Q: An arginine, flanked by an isoleucine and an aspartate, stands out at this site on an acyltransferase from the Terrabacteria group, possibly one domain of the enzyme. The binder is a nanobody, numbered sequentially rather than by an antibody scheme.

Target: MFAQSCCGGKVTRKAIVVEDGVWIGANCTILPGVRIGSGCVIGAGSVISKDCAPHSLYVGNPAVKIRDLPR

Starting nanobody: QVQLVESGGGSVQAGGSLRLSCAASGTISSIDSFGWFRQAPGKEREGVAALDLSNGKPYYADSVKGRFTVSLDNAKNTVYLQMNSLKPEDTALYYCAAIRLSRLRYNGYDEIIYWGQGTQVTVSA

A model of the two together, with the target as the first chain:
């Protein structure tokens, strides 16, 4: 699997950072340049297009924060 | 089982307002959050807003912050989405969701999302 982005005919590649304790559901897409904070849960089928705050649930395509999670 | 029934959709001119309602019934005591999602033609179901039931804290997609407000009427088990300053790009089928997340003993999660049937919002220029 590879991450890629398209910006007006230029292909750029940016790091994806997944911190400790993150749980990613099935069939998720994580866009380049995103940091997923520690202890996050990413719901199945979600697209993560921006940084995720730690200890949070995210769902949707693109995702929205749903709630805080216990630490 | 959780049942969700959306209402309040319709057509409005840009700049107008609508309030969506989502009545929840069934075994709703196990639900951790309510969410609003939307799906425009040819697109996937994007997150719009959510309400954390443990503390009442709302969350919004960047595209709707300052314009949309989510709230809950506990007595009626009804979650609302107040949509102000509507734009044509807000046109979509809007879904209410009830979300339960349970931690499994092996570092996993069991995620259950109950979906409503959706209510159409159309915003004309």
């Amino acid at each position: 699997m590879f991450a890629q982005s398209c910006c007006g005919g230029k292909v750029t590649r940016k790091a994806i950072v997944v911190e400790d304790g993150v749980w990613i559901g099935a069939n998720c897409t994580i866009l380049p340049g995103v940091r997923i904070g520690s202890g996050c849960v990413i719901g199945a089928g979600s697209v993560i297009s921006k940084d995720c705050a730690p200890h949070s649930l995210y769902v949707g395509n693109p995702a929205v924060k749903i709630r805080d999670l216990p630490r | 089982q959780v049942q969700l029934v959306e209402s309040g959709g319709g057509s409005v001119q840009a700049g107008g307002s609508l309030r969506l309602s989502c009545a929840a019934s069934g075994t709703i005591s196990s639900i951790d959050s309510f969410g609003w999602f939307r799906q425009a033609p040819g697109k996937e179901r994007e997150g719009v807003a959510a309400l954390d039931l443990s503390n009442g804290k709302p969350y919004y997609a960047d595209s709707v912050k300052g314009r949309f407000t989510v709230s809950l009427d506990n007595a009626k088990n009804t979650v609302y989405l107040q949509m102000n300053s509507l734009k044509p790009e807000d046109t979509a089928l809007y879904y209410c969701a009830a979300i339960r997340l349970s931690r499994l003993r092996y570092n996993g999660y069991d995620e259950i999302i109950y979906w409503g049937q959706g209510t159409q919002v159309t915003v004309s220029a």

What kind of evidence is there?

A: All structures and changes in binding are computed, not measured.

Q: The first step makes L51I, Y59W and R103L in the nanobody. Y59 packs against target K65 and I66 and hydrogen-bonds to D68; L51 grazes target I66, and R103 target P70. What happens?

A: The variant is a far poorer predicted binder, with no reliable pose from which to read contacts. Tryptophan may fit badly where the tyrosine sits.

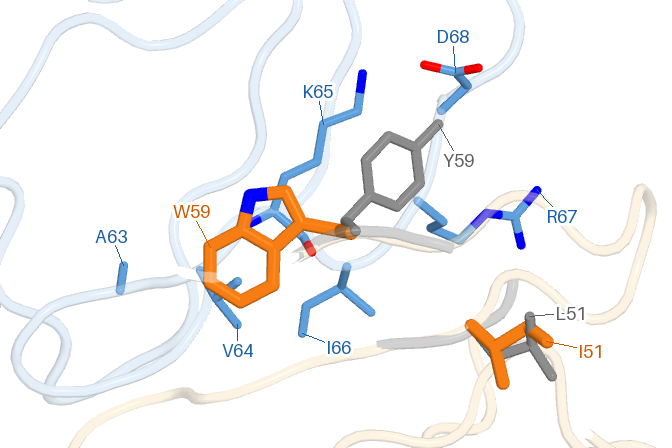
Y59W and L51I overlaid on the earlier pose near target K65, I66 and D68, with old side chains gray, new ones orange and target residues blue. Dashes in these pictures mark polar contacts in a single prediction; the text goes by what most predictions agree on, which may be fewer bonds.

Q: What about D32T, A50P, D52E and N107T? Both aspartates touch target R67, D32 through a salt bridge. A50 meets target I66, and N107 brushes target W23.

A: This too is a much poorer predicted binder. Threonine cannot keep the salt bridge, and proline may distort the strand.

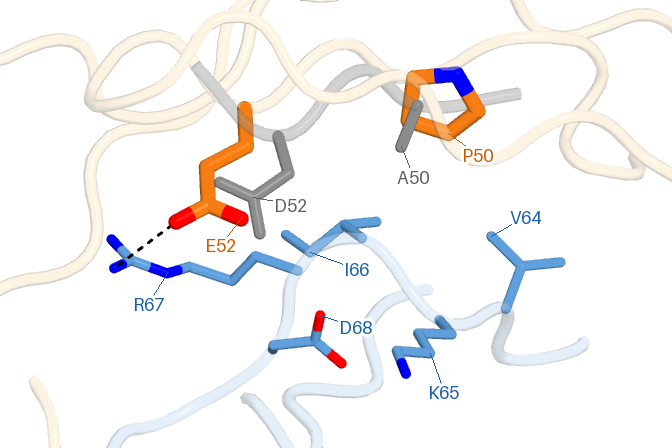
D52E and A50P near target I66, R67 and D68.

Q: And D52N, Y59W and G108D? Binder D52 and Y59 both hydrogen-bond to target D68, while G108 skims target W23.

A: Again, a far poorer predicted binder. Removing a negative charge beside target D68 might seem helpful, but that charge also neighbors R67.

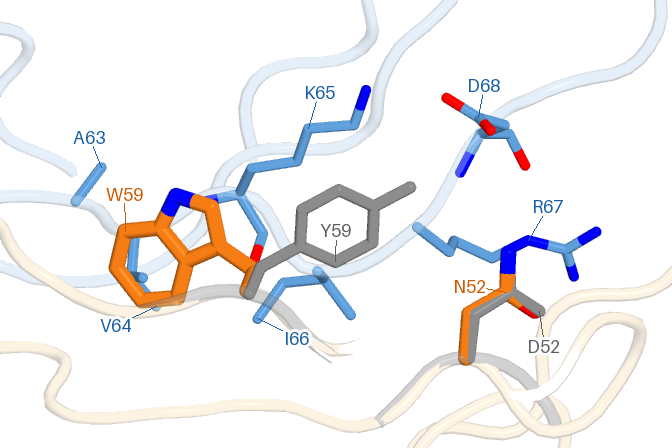
Y59W and D52N overlaid on the earlier pose by target K65 through D68.

Q: Next come D32S, Y59W and E111L. D32 pairs with target R67, Y59 lies on target K65 and I66, and E111 touches target G43 and hydrogen-bonds to the A44 backbone.

A: They give a much poorer predicted binder, possibly through the lost salt bridge or the bulkier ring. The starting design remains the running best.

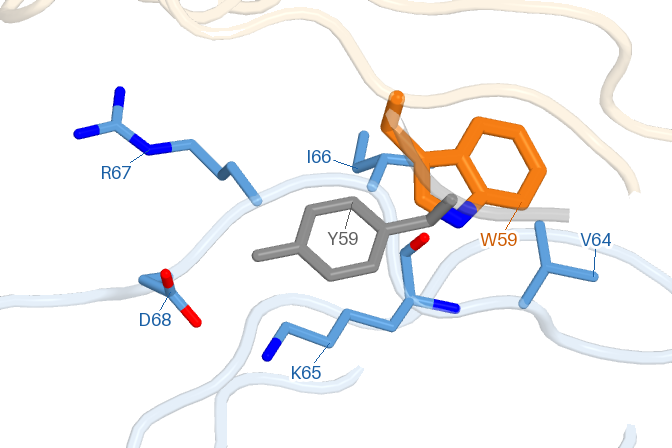
Y59W beside target K65, I66 and D68.

Q: How do S54D, I99F and E111L fare? S54 grazes target R67, I99 rests on target I66, and E111 meets target G43 and A44.

A: The result is a better predicted binder and becomes the running best. D54 forms a salt bridge with target R67, F99 spans target V59 and I66, and L111 lies against target L57. Binder D32 gains a backbone hydrogen bond to R67, while binder L101 leaves target V41 and L57. Added charge pairing and hydrophobic cover probably help, though their shares are unknown. E111L evidently can be tolerated, which points to its companions in the previous step.

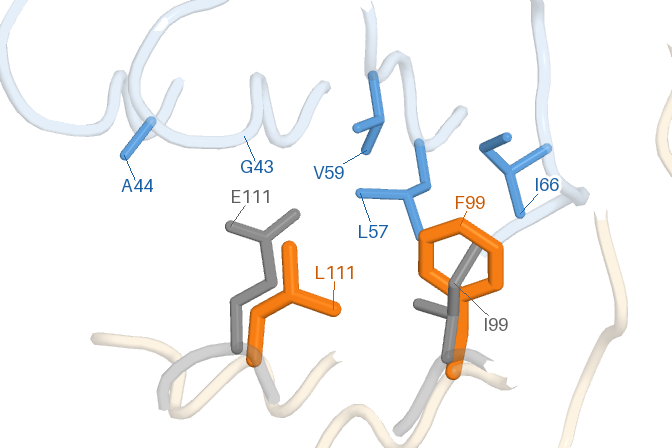
E111L and I99F with target G43, A44, L57, V59 and I66.

Q: What of S102T, L104R and I112P, in CDR3, where none of the old residues steadily touches the target?

A: This is neither a better nor a poorer predicted binder, so the running best stands. The new side chains also lack steady contacts, which may explain the indifference.

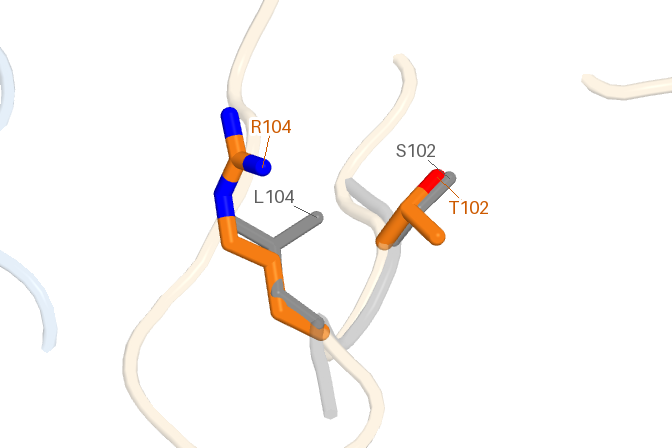
L104R and S102T, with no target residue near enough to draw.

Q: Now F99L, L101R and Y109F. F99 covers target V59 and I66, L101 touches target L69, and Y109 rests on target W23 and V41.

A: A far poorer predicted binder results, without a dependable pose. Leucine may cover less than phenylalanine, and arginine brings positive charge near target R67.

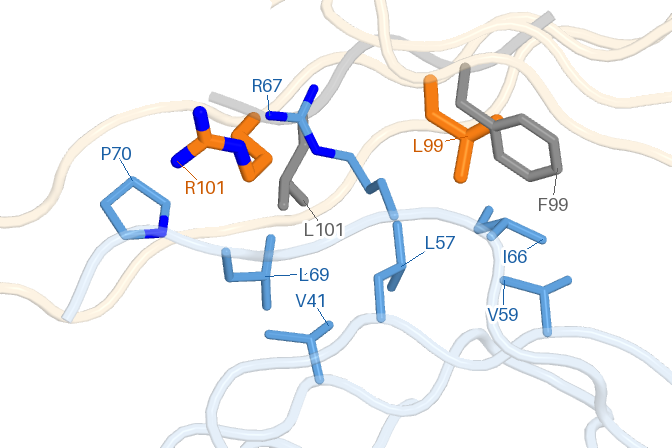
F99L and L101R among target L57, V59, I66, R67 and L69.

Q: And S33D, Y59W, N107M and Y109W? S33 touches target R67, Y59 target K65 and I66, and Y109 and, faintly, N107 target W23.

A: The combination is a much poorer predicted binder. Two larger rings may crowd the interface, masking any benefit of another acid near target R67.

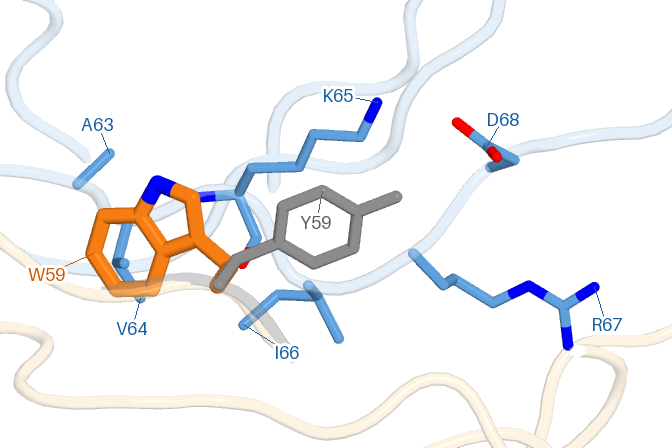
Y59W overlaid on the earlier pose by target K65 and I66.

Q: Consider S33G, N55P, F99Y and I113Y. S33 contacts target R67, N55 hydrogen-bonds to target D68, F99 sits on target V59 and I66, and I113 brushes V59.

A: That makes a far poorer predicted binder. Proline removes a hydrogen-bonding side chain, and a hydroxyl at binder position 99 may suit the nonpolar patch badly.

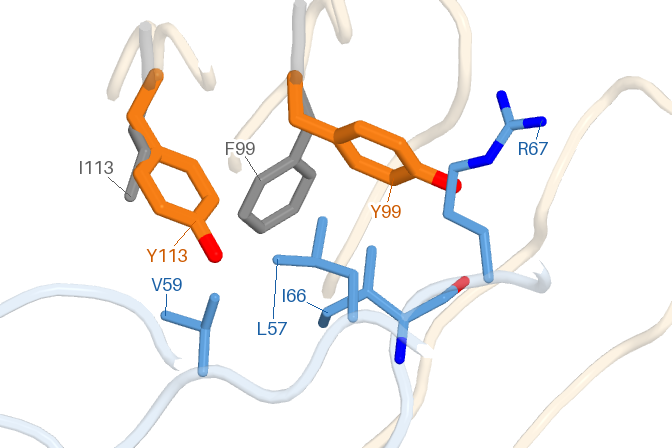
F99Y and I113Y overlaid on the earlier pose near target V59 and I66.

Q: What about S33G, D52N and N107Y? S33 and D52 lie against target R67, and N107 skims target W23.

A: It is a much poorer predicted binder, perhaps because two of the arginine's partners change together.

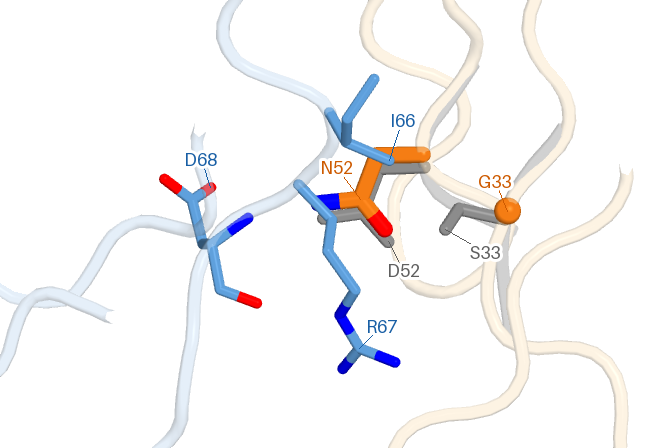
D52N and S33G near target I66, R67 and D68.

Q: Then P58T, L101T, N107G and I112P? L101 packs against target L69 and N107 grazes target W23; P58 and I112 have no lasting contact.

A: This design is a better predicted binder and takes over as the running best. T101 only brushes target L57 and R67, and the other three make no steady contact. The gains lie elsewhere: binder D52 forms a salt bridge with target R67, binder K57 forms one with target D68, and binder L104 reaches target V41. Hydrogen bonds from binder N55 and R103 disappear. The loops may settle differently, but no single substitution can be credited.

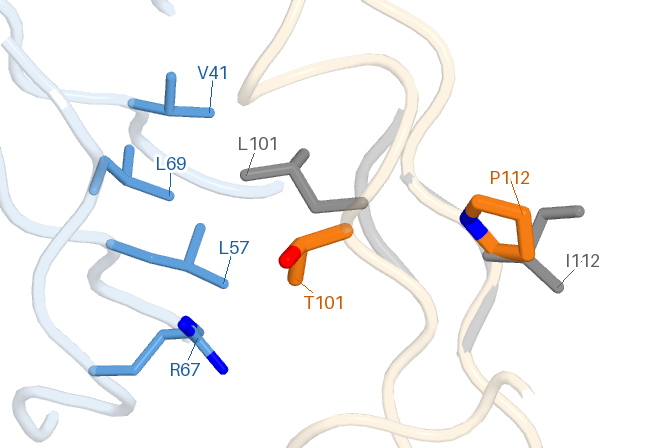
L101T and I112P with target V41, L57, R67 and L69.

Q: How about Y59R, F99W and L104E? Y59 lies on target K65 and I66, F99 on target V59 and I66, and L104 on target V41.

A: They yield a far poorer predicted binder. Arginine may be repelled by target K65, and glutamate is an unlikely partner for valine.

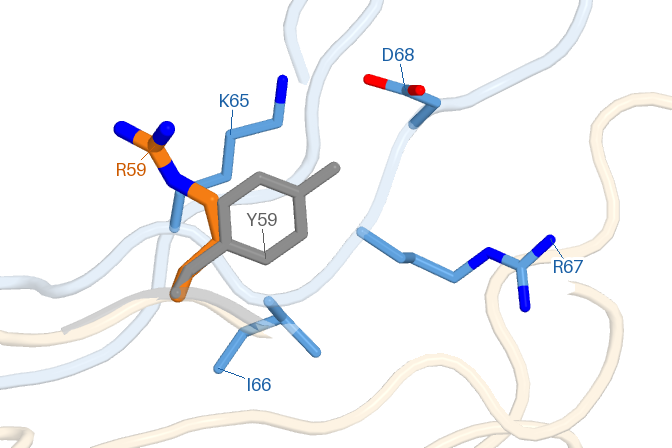
Y59R overlaid on the earlier pose beside target K65 and I66.

Q: And D32E, S33W and D52Y? Both aspartates form salt bridges with target R67, and S33 hydrogen-bonds to it.

A: Here is another much poorer predicted binder. Two large rings probably disrupt a cluster of short polar side chains.

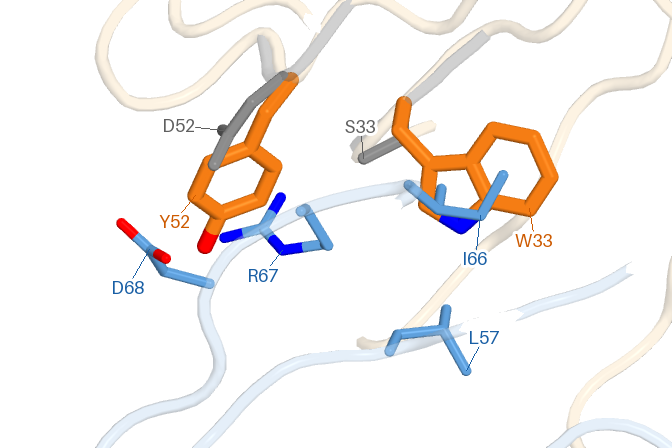
D52Y and S33W overlaid on the earlier pose around target R67.

Q: What comes of L53P, L104G and L111I? L53 has no steady contact, L104 touches target V41, and L111 target L57.

A: A far poorer predicted binder. Glycine gives up the side chain that covers target V41, while proline and isoleucine may alter loop shape.

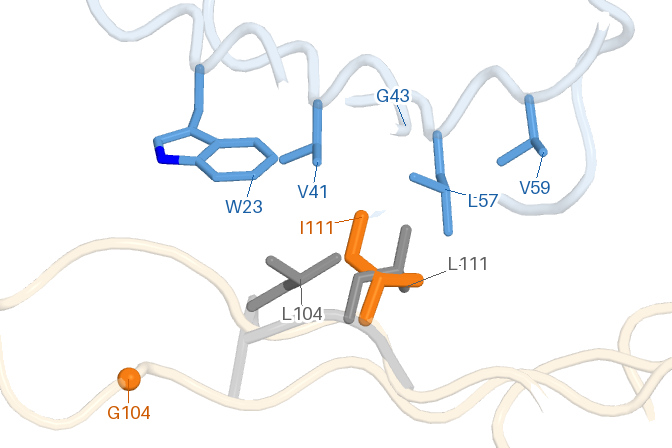
L111I and L104G near target V41 and L57.

Q: Take S33L, T101F, L104G and R105K. S33 hydrogen-bonds to target R67, L104 meets target V41, T101 grazes target L57 and R67, and R105 target P70.

A: The variant is a much poorer predicted binder. Leucine cannot replace serine's hydroxyl, and added bulk may crowd the target arginine.

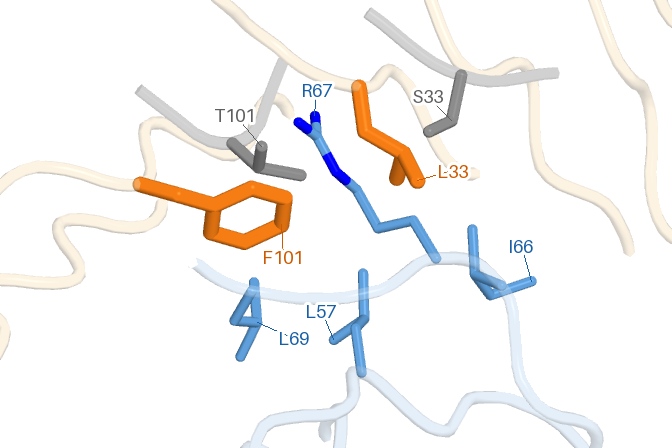
T101F and S33L near target L57, R67 and L69.

Q: And S33V, Y59I and L111Y? These positions touch target R67, target K65 and I66, and target L57, respectively.

A: Together they make a far poorer predicted binder. Losing serine's hydroxyl or the flat ring at binder position 59 could be responsible.

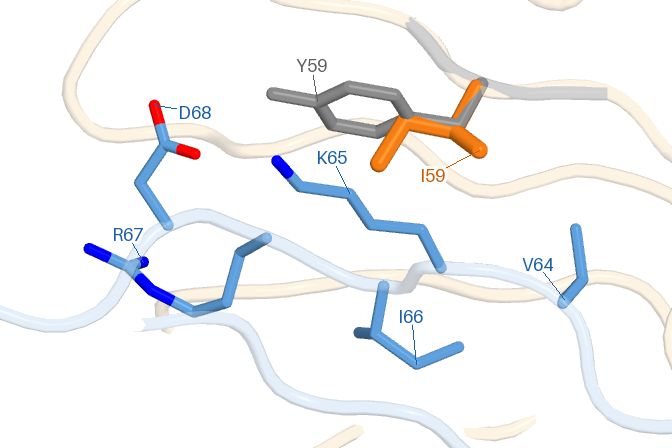
Y59I overlaid on the earlier pose by target K65 and I66.

Q: What about N55L, Y59M and R105N? Y59 rests on target K65 and I66; N55 only brushes target D68, and R105 target P70.

A: This is a much poorer predicted binder, lacking a trustworthy pose. Suspicion falls on Y59M, since the other two replace marginal contacts.

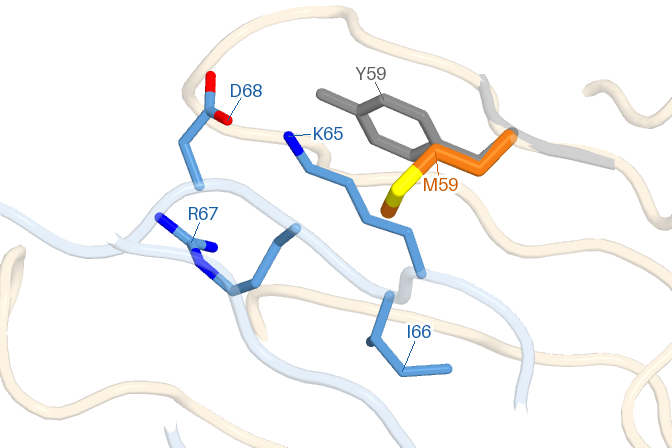
Y59M overlaid on the earlier pose near target K65 and I66.

Q: Which design is best overall?

A: The one carrying S54D, P58T, I99F, L101T, N107G, E111L and I112P. It is a far better predicted binder than the start, with a confidently modelled interface.

Its sequence: QVQLVESGGGSVQAGGSLRLSCAASGTISSIDSFGWFRQAPGKEREGVAALDLDNGKTYYADSVKGRFTVSLDNAKNTVYLQMNSLKPEDTALYYCAAFRTSRLRYGGYDLPIYWGQGTQVTVSA

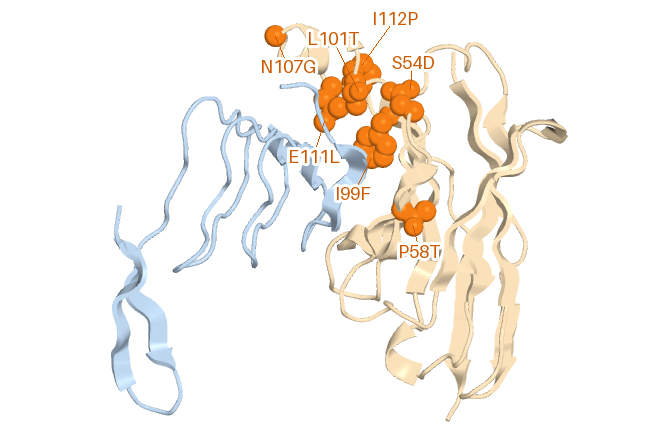
The final complex, with the target pale blue, the binder pale orange and side chains that differ from the start as orange spheres.

Q: What does this target want from a binder?

A: The predictions favor short acidic and polar side chains around target R67, here binder D32, D52, D54 and S33. Binder K57 pairs with target D68, and binder D62 with target K50.

They also favor hydrophobic cover: binder Y59 on target K65 and I66, F99 on target V59 and I66, L111 on target L57, L104 on target V41, and Y109 on target W23. In the unchanged framework, binder F37 meets target V59 and G60, while R45 and G47 make backbone hydrogen bonds to target N61 and P62.

They disfavor replacing binder Y59, stripping charge from or crowding the partners of target R67, and exchanging binder F99 for leucine or a larger ring. Since substitutions always come in groups, each of these warnings is an inference.